A nanobody against a DUF3168 domain-containing protein

The starting design is a nanobody that rests its CDR loops against a helix and the following loop of its target, a DUF3168 domain-containing protein from Coriobacteriia. Every structure and every effect on binding described here is computed, not measured.

Target sequence, possibly one domain of the protein: MRLNAQAVVRAHLAAELPDAEVGVKVPNPRPPSFVLVQREGGSMKDAYRDGPGIGVTCWGQTEAKAYDLAERASRAMLSLERVPGVASVAEEALRSDPDPEDSSPRWYGSYTLVTYQINS

Starting nanobody: QVQLVESGGGSVQAGGSLRLSCAASGSISSFALMAWFRQAPGKGREGVAVISSNGYYADAVKGRFTISQDNAKNTLYLQMNSLKPEDTAMYYCAAVRELGEYVFGLSPSSYDYWGQGTQVTVSS

Residues are numbered sequentially along each chain, without an antibody numbering scheme. On the target's helix, Ala14 and Ala15 meet Leu33 of CDR1, Glu16 meets Ser52 and Ser53 of CDR2, and Arg10 meets Leu99 and Gly100 of CDR3. The rest of CDR3, through Leu106, follows the target's loop from Pro27 back to Pro18, where CDR2's Val50 and Tyr56 also pack. Every mutation is made in the binder, on the running best, which is initially this design.

In round 1, p.Leu99Phe leaves predicted affinity about the same. The ring keeps leucine's contacts with target Arg10 and Ala11 and reaches Ala14, but binder Leu33 loses Ala14. One hydrophobic contact seems simply to replace another, and Leu99 stays.

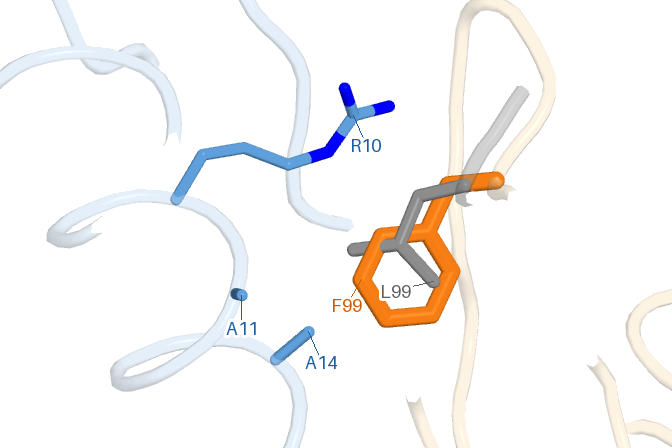
The p.Leu99Phe mutation beside target Arg10, Ala11 and Ala14, with the old side chain gray, the new one orange and target residues blue. Each close-up shows one of several predicted models, with close polar atoms joined by dashes; a bond that most other predictions lack is treated as absent in the text.

Round 2 makes p.Gly100Tyr, and the modelled interaction gets much weaker. Glycine hydrogen-bonds through its backbone to target Arg10, whereas the variant cannot be placed reliably on the target. A ring may not fit here, or the turn may need glycine's flexibility. Gly100 is kept.

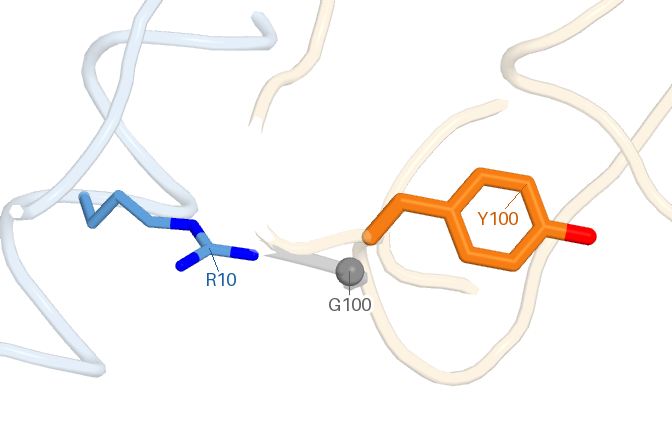
The p.Gly100Tyr mutation with target Arg10.

With p.Gly105Ile in round 3, predicted binding is far weaker. Gly105 forms a main-chain hydrogen bond with target Pro18, and with isoleucine no dependable pose emerges. Such a close backbone approach plausibly leaves little space for a side chain. The mutation is dropped.

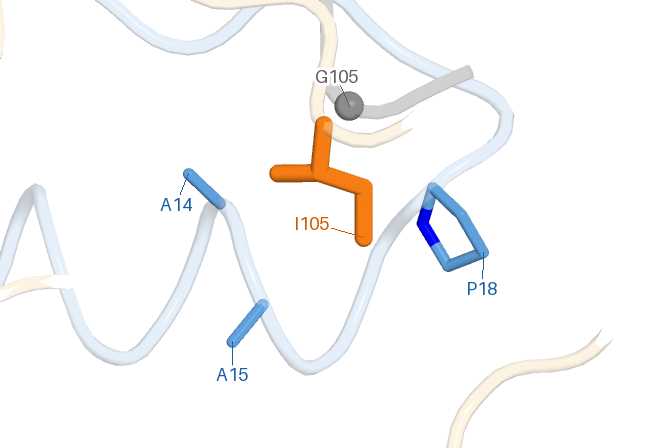
The p.Gly105Ile mutation near target Ala14, Ala15 and Pro18.

Round 4 combines p.Tyr56Arg with p.Gly105Tyr, and the pair is computed to be strongly unfavorable. Both original residues contact target Pro18, with Tyr56 also against Asp19, and the variant's position is uncertain. Losing Gly105 could be enough, given round 3, so arginine cannot be judged separately. Neither is retained.

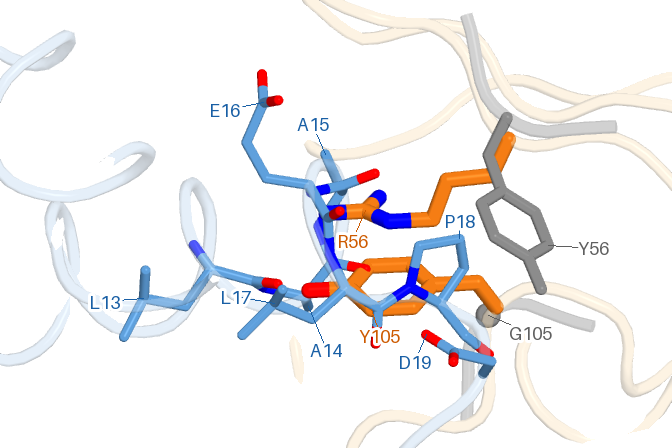
The p.Tyr56Arg and p.Gly105Tyr variant laid onto the earlier design's pose, with target Leu13 through Asp19.

Round 5 tries p.Tyr56Phe, and predicted affinity is higher. Phenylalanine packs against target Pro18 and Asp19 just as tyrosine does, so the contacts do not explain the gain. Aromatic rings stack well on proline, and the hydroxyl may cost some desolvation without earning a hydrogen bond. Phe56 enters the running best.

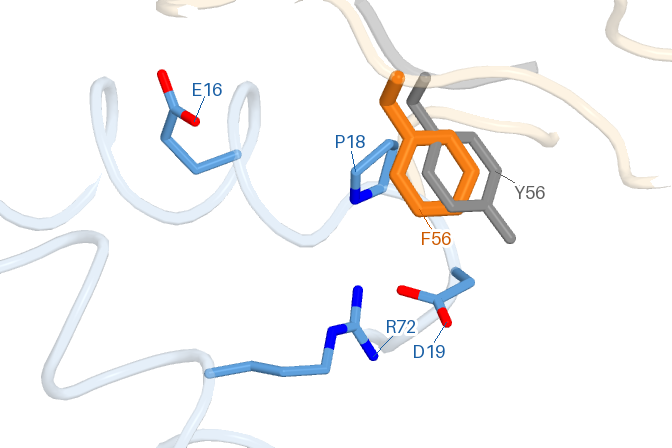
The p.Tyr56Phe mutation with target Glu16, Pro18, Asp19 and Arg72.

In round 6, p.Phe104Ile makes the modelled interaction stronger. Phenylalanine lies over target Pro18, Asp19 and Ala20, while isoleucine shifts along the loop to Ala20 and Glu21. Its branched side chain favors an extended backbone, which may suit a segment running alongside the target's main chain. Ile104 is carried forward.

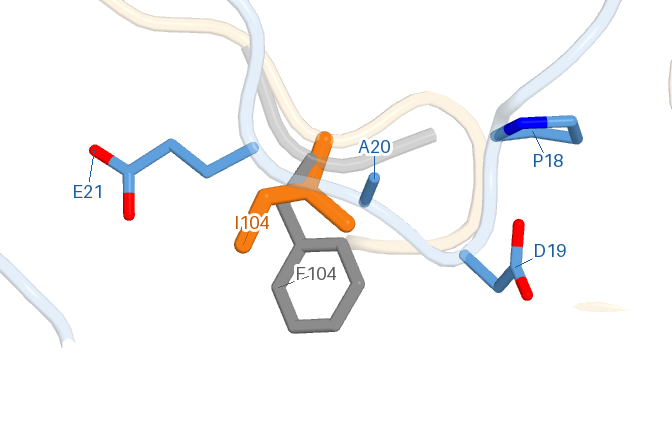
The p.Phe104Ile mutation along target Pro18, Asp19, Ala20 and Glu21.

Predicted binding is weaker with round 7's p.Tyr102Arg. In the running best, tyrosine touches target Glu21, Lys25, Pro27 and Phe34, and arginine exchanges that packing for a salt bridge to Glu21. Elsewhere, binder Ser52 gains hydrogen bonds to Ala15 and Glu16, Leu99 trades packing on Arg10 for Ala15, and Leu33 loses Ala14. An exposed salt bridge may be too little compensation for the lost packing and rearrangement. Tyr102 stays.

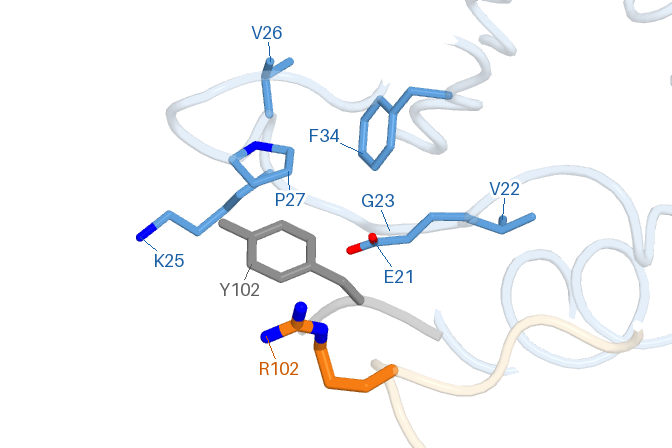
The p.Tyr102Arg mutation among target Glu21, Lys25, Pro27 and Phe34.

Round 8 pairs p.Phe56Tyr with p.Leu106Trp, and predicted affinity is lower. Tryptophan preserves leucine's backbone bond to target Pro18 and its packing on Pro18 and Asp19. The restored Tyr56 keeps Pro18 but loses Asp19, and binder Ile104 loses Ala20. Undoing round 5 could account for the decline, leaving tryptophan's own effect unknown. Both are discarded.

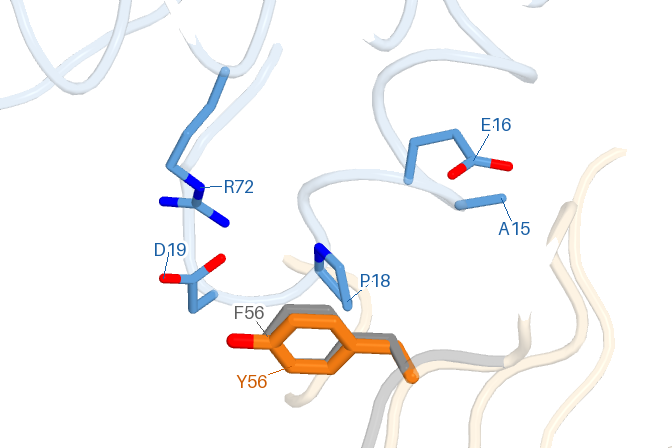
The p.Phe56Tyr mutation with target Ala15, Glu16, Pro18, Asp19 and Arg72.

The mutation in round 9, p.Val50Met, is computed to be highly unfavorable. Methionine keeps valine's contact with target Pro18 and adds Ala15, so the contacts alone do not account for the loss. Its long, flexible chain may fit poorly or be costly to immobilize. The running best keeps valine.

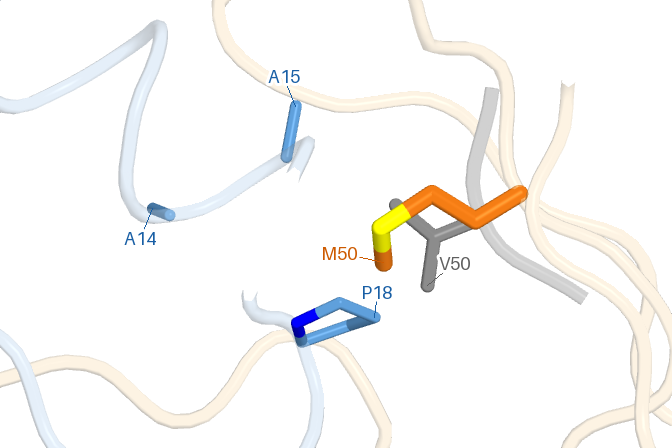
The p.Val50Met mutation facing target Ala14, Ala15 and Pro18.

Round 10 introduces p.Gly105Gln, and the modelled interaction gets far weaker. Glycine's backbone bond to target Pro18 gives way to an arrangement too uncertain to interpret. A flexible polar side chain fares poorly just as isoleucine does, which suggests a problem of space or backbone shape. Glycine remains.

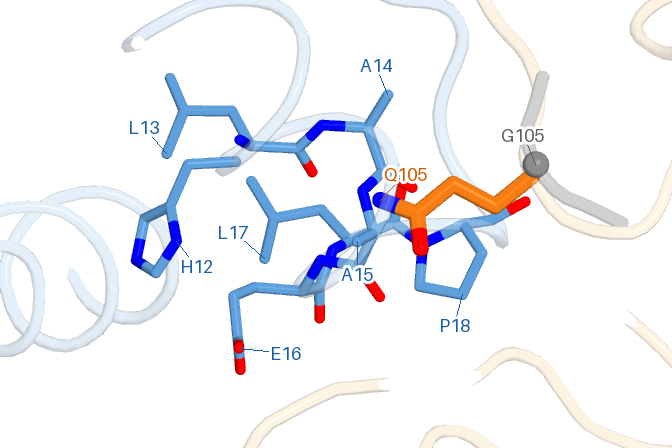
The p.Gly105Gln variant laid onto the earlier design's pose, with target His12 through Pro18.

For p.Gly105Asn in round 11, predicted affinity is much lower. Again there is no trustworthy pose in which to look for the bond to target Pro18. Asparagine can often adopt backbone angles typical of glycine, so this result hints that bulk itself matters. It is not kept.

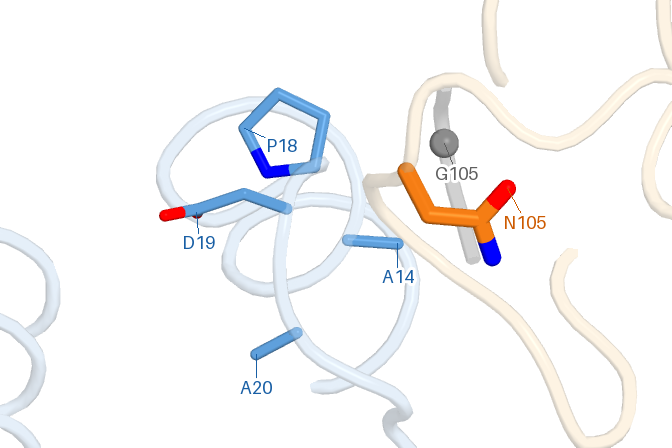
The p.Gly105Asn variant laid onto the earlier design's pose, with target Ala14, Pro18, Asp19 and Ala20.

Round 12 joins p.Tyr102Met to p.Gly105Tyr, and predicted binding is much weaker. The pair removes the ring beside target Pro27 and Phe34 along with the glycine at Pro18, and the complex is poorly defined. Since every replacement of Gly105 so far fares similarly, little can be inferred about methionine. The running best is unchanged.

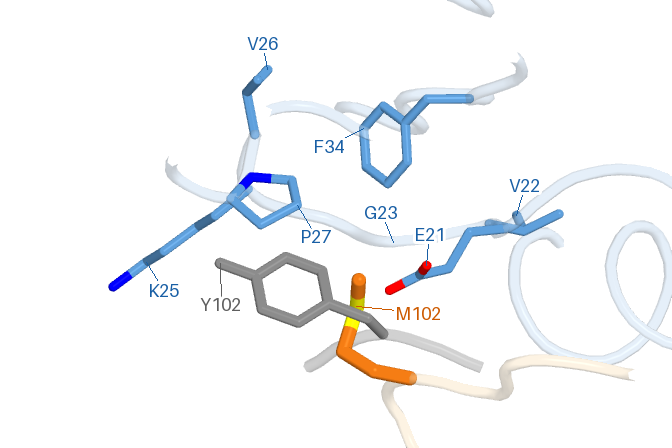
The p.Tyr102Met mutation among target Glu21, Lys25, Pro27 and Phe34.

In round 13, p.Ser53Arg and p.Glu101Leu together are computed to be very unfavorable. Ser53 hydrogen-bonds to target Glu16, and Glu101 forms a salt bridge with target Lys25, but the variant has no convincing placement. Leucine cannot pair with a charge, and arginine may be too long to replace serine. Either could be responsible, and both are dropped.

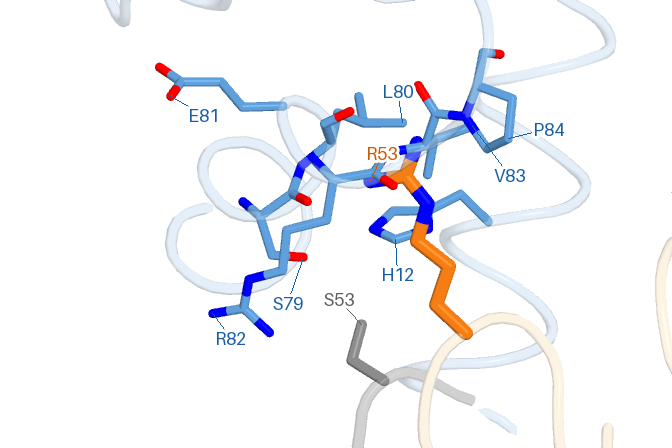
The p.Ser53Arg mutation, with the variant laid onto the earlier design's pose, near target His12 and Ser79 through Pro84.

Round 14 brings p.Val50Leu and p.Tyr102Ser, and the modelled interaction gets stronger. Leucine adds target Ala15 to valine's contact with Pro18. Methionine reaches the same residues, so any advantage of leucine probably lies in its shape. Serine gives up Lys25 and Pro27, still touches Glu21 and Phe34, and hydrogen-bonds to Glu21, while binder Val103 loses its packing on Ala14 and Val22. Neither mutation is tested alone, so the credit belongs to the pair, which joins the running best.

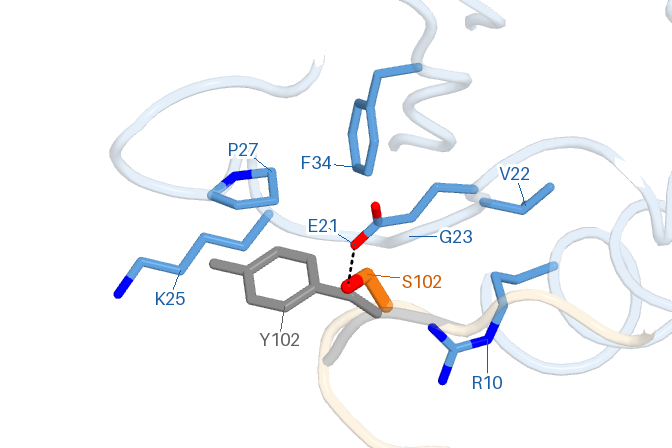
The p.Tyr102Ser mutation with target Glu21, Lys25, Pro27 and Phe34.

With p.Gly105Val in round 15, predicted affinity is far lower. Valine retains the backbone bond to target Pro18 and packs on Ala14 and Pro18, and binder Ile104 gains Asp19. However, binder Leu33 loses Ala14 and Ala15, and Leu50 loses Pro18. The side chain appears to wedge its neighbors off the target, a crowding that could also explain the other results here. Gly105 stays.

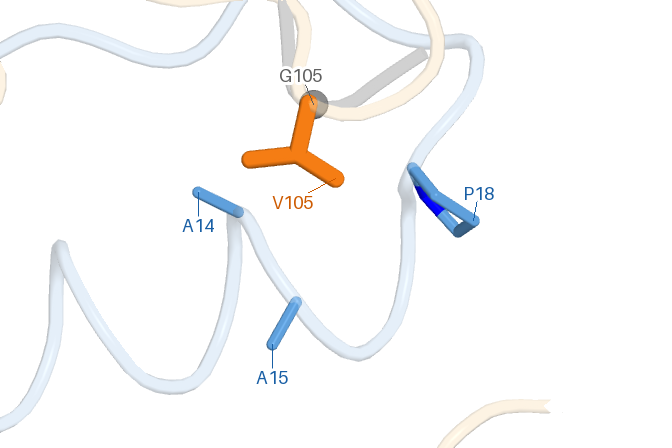
The p.Gly105Val mutation against target Ala14, Ala15 and Pro18.

The overall best is the round 14 design, carrying p.Val50Leu, p.Tyr56Phe, p.Tyr102Ser and p.Phe104Ile. Its interface is modelled with confidence, and its predicted binding is far stronger than that of the starting design.

Final nanobody: QVQLVESGGGSVQAGGSLRLSCAASGSISSFALMAWFRQAPGKGREGVALISSNGFYADAVKGRFTISQDNAKNTLYLQMNSLKPEDTAMYYCAAVRELGESVIGLSPSSYDYWGQGTQVTVSS

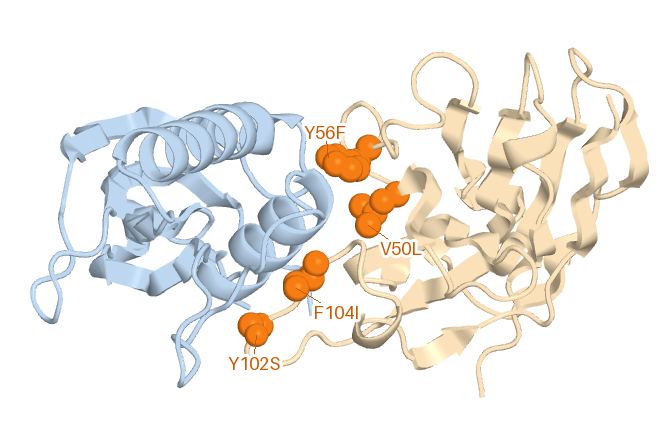
The whole final complex, with the target pale blue, the binder pale orange and side chains that differ from the start as orange spheres.

Against this target, the predictions favor a CDR3 that lies close to the target's loop, with main-chain hydrogen bonds from Glu101 to target Val24, Val103 to Val22, and Gly105 and Leu106 to Pro18. Glycine at binder position 105 is the clearest preference, and glycine is also favored over tyrosine at 100, beside target Arg10.

Around that backbone, they favor well-fitted hydrophobic side chains: Leu33 on target Ala14 and Ala15, Phe56 on Pro18 and Asp19, Ile104 on Ala20 and Glu21, and leucine or phenylalanine at 99. Leu50 is supported together with the small, polar Ser102, which bonds to target Glu21. The polar contacts of Ser53 with target Glu16 and Glu101 with target Lys25 look worth keeping, although they are only tested jointly. The predictions argue against any side chain at 105, methionine at 50 and arginine at 102, and against assuming that an added contact means a better fit.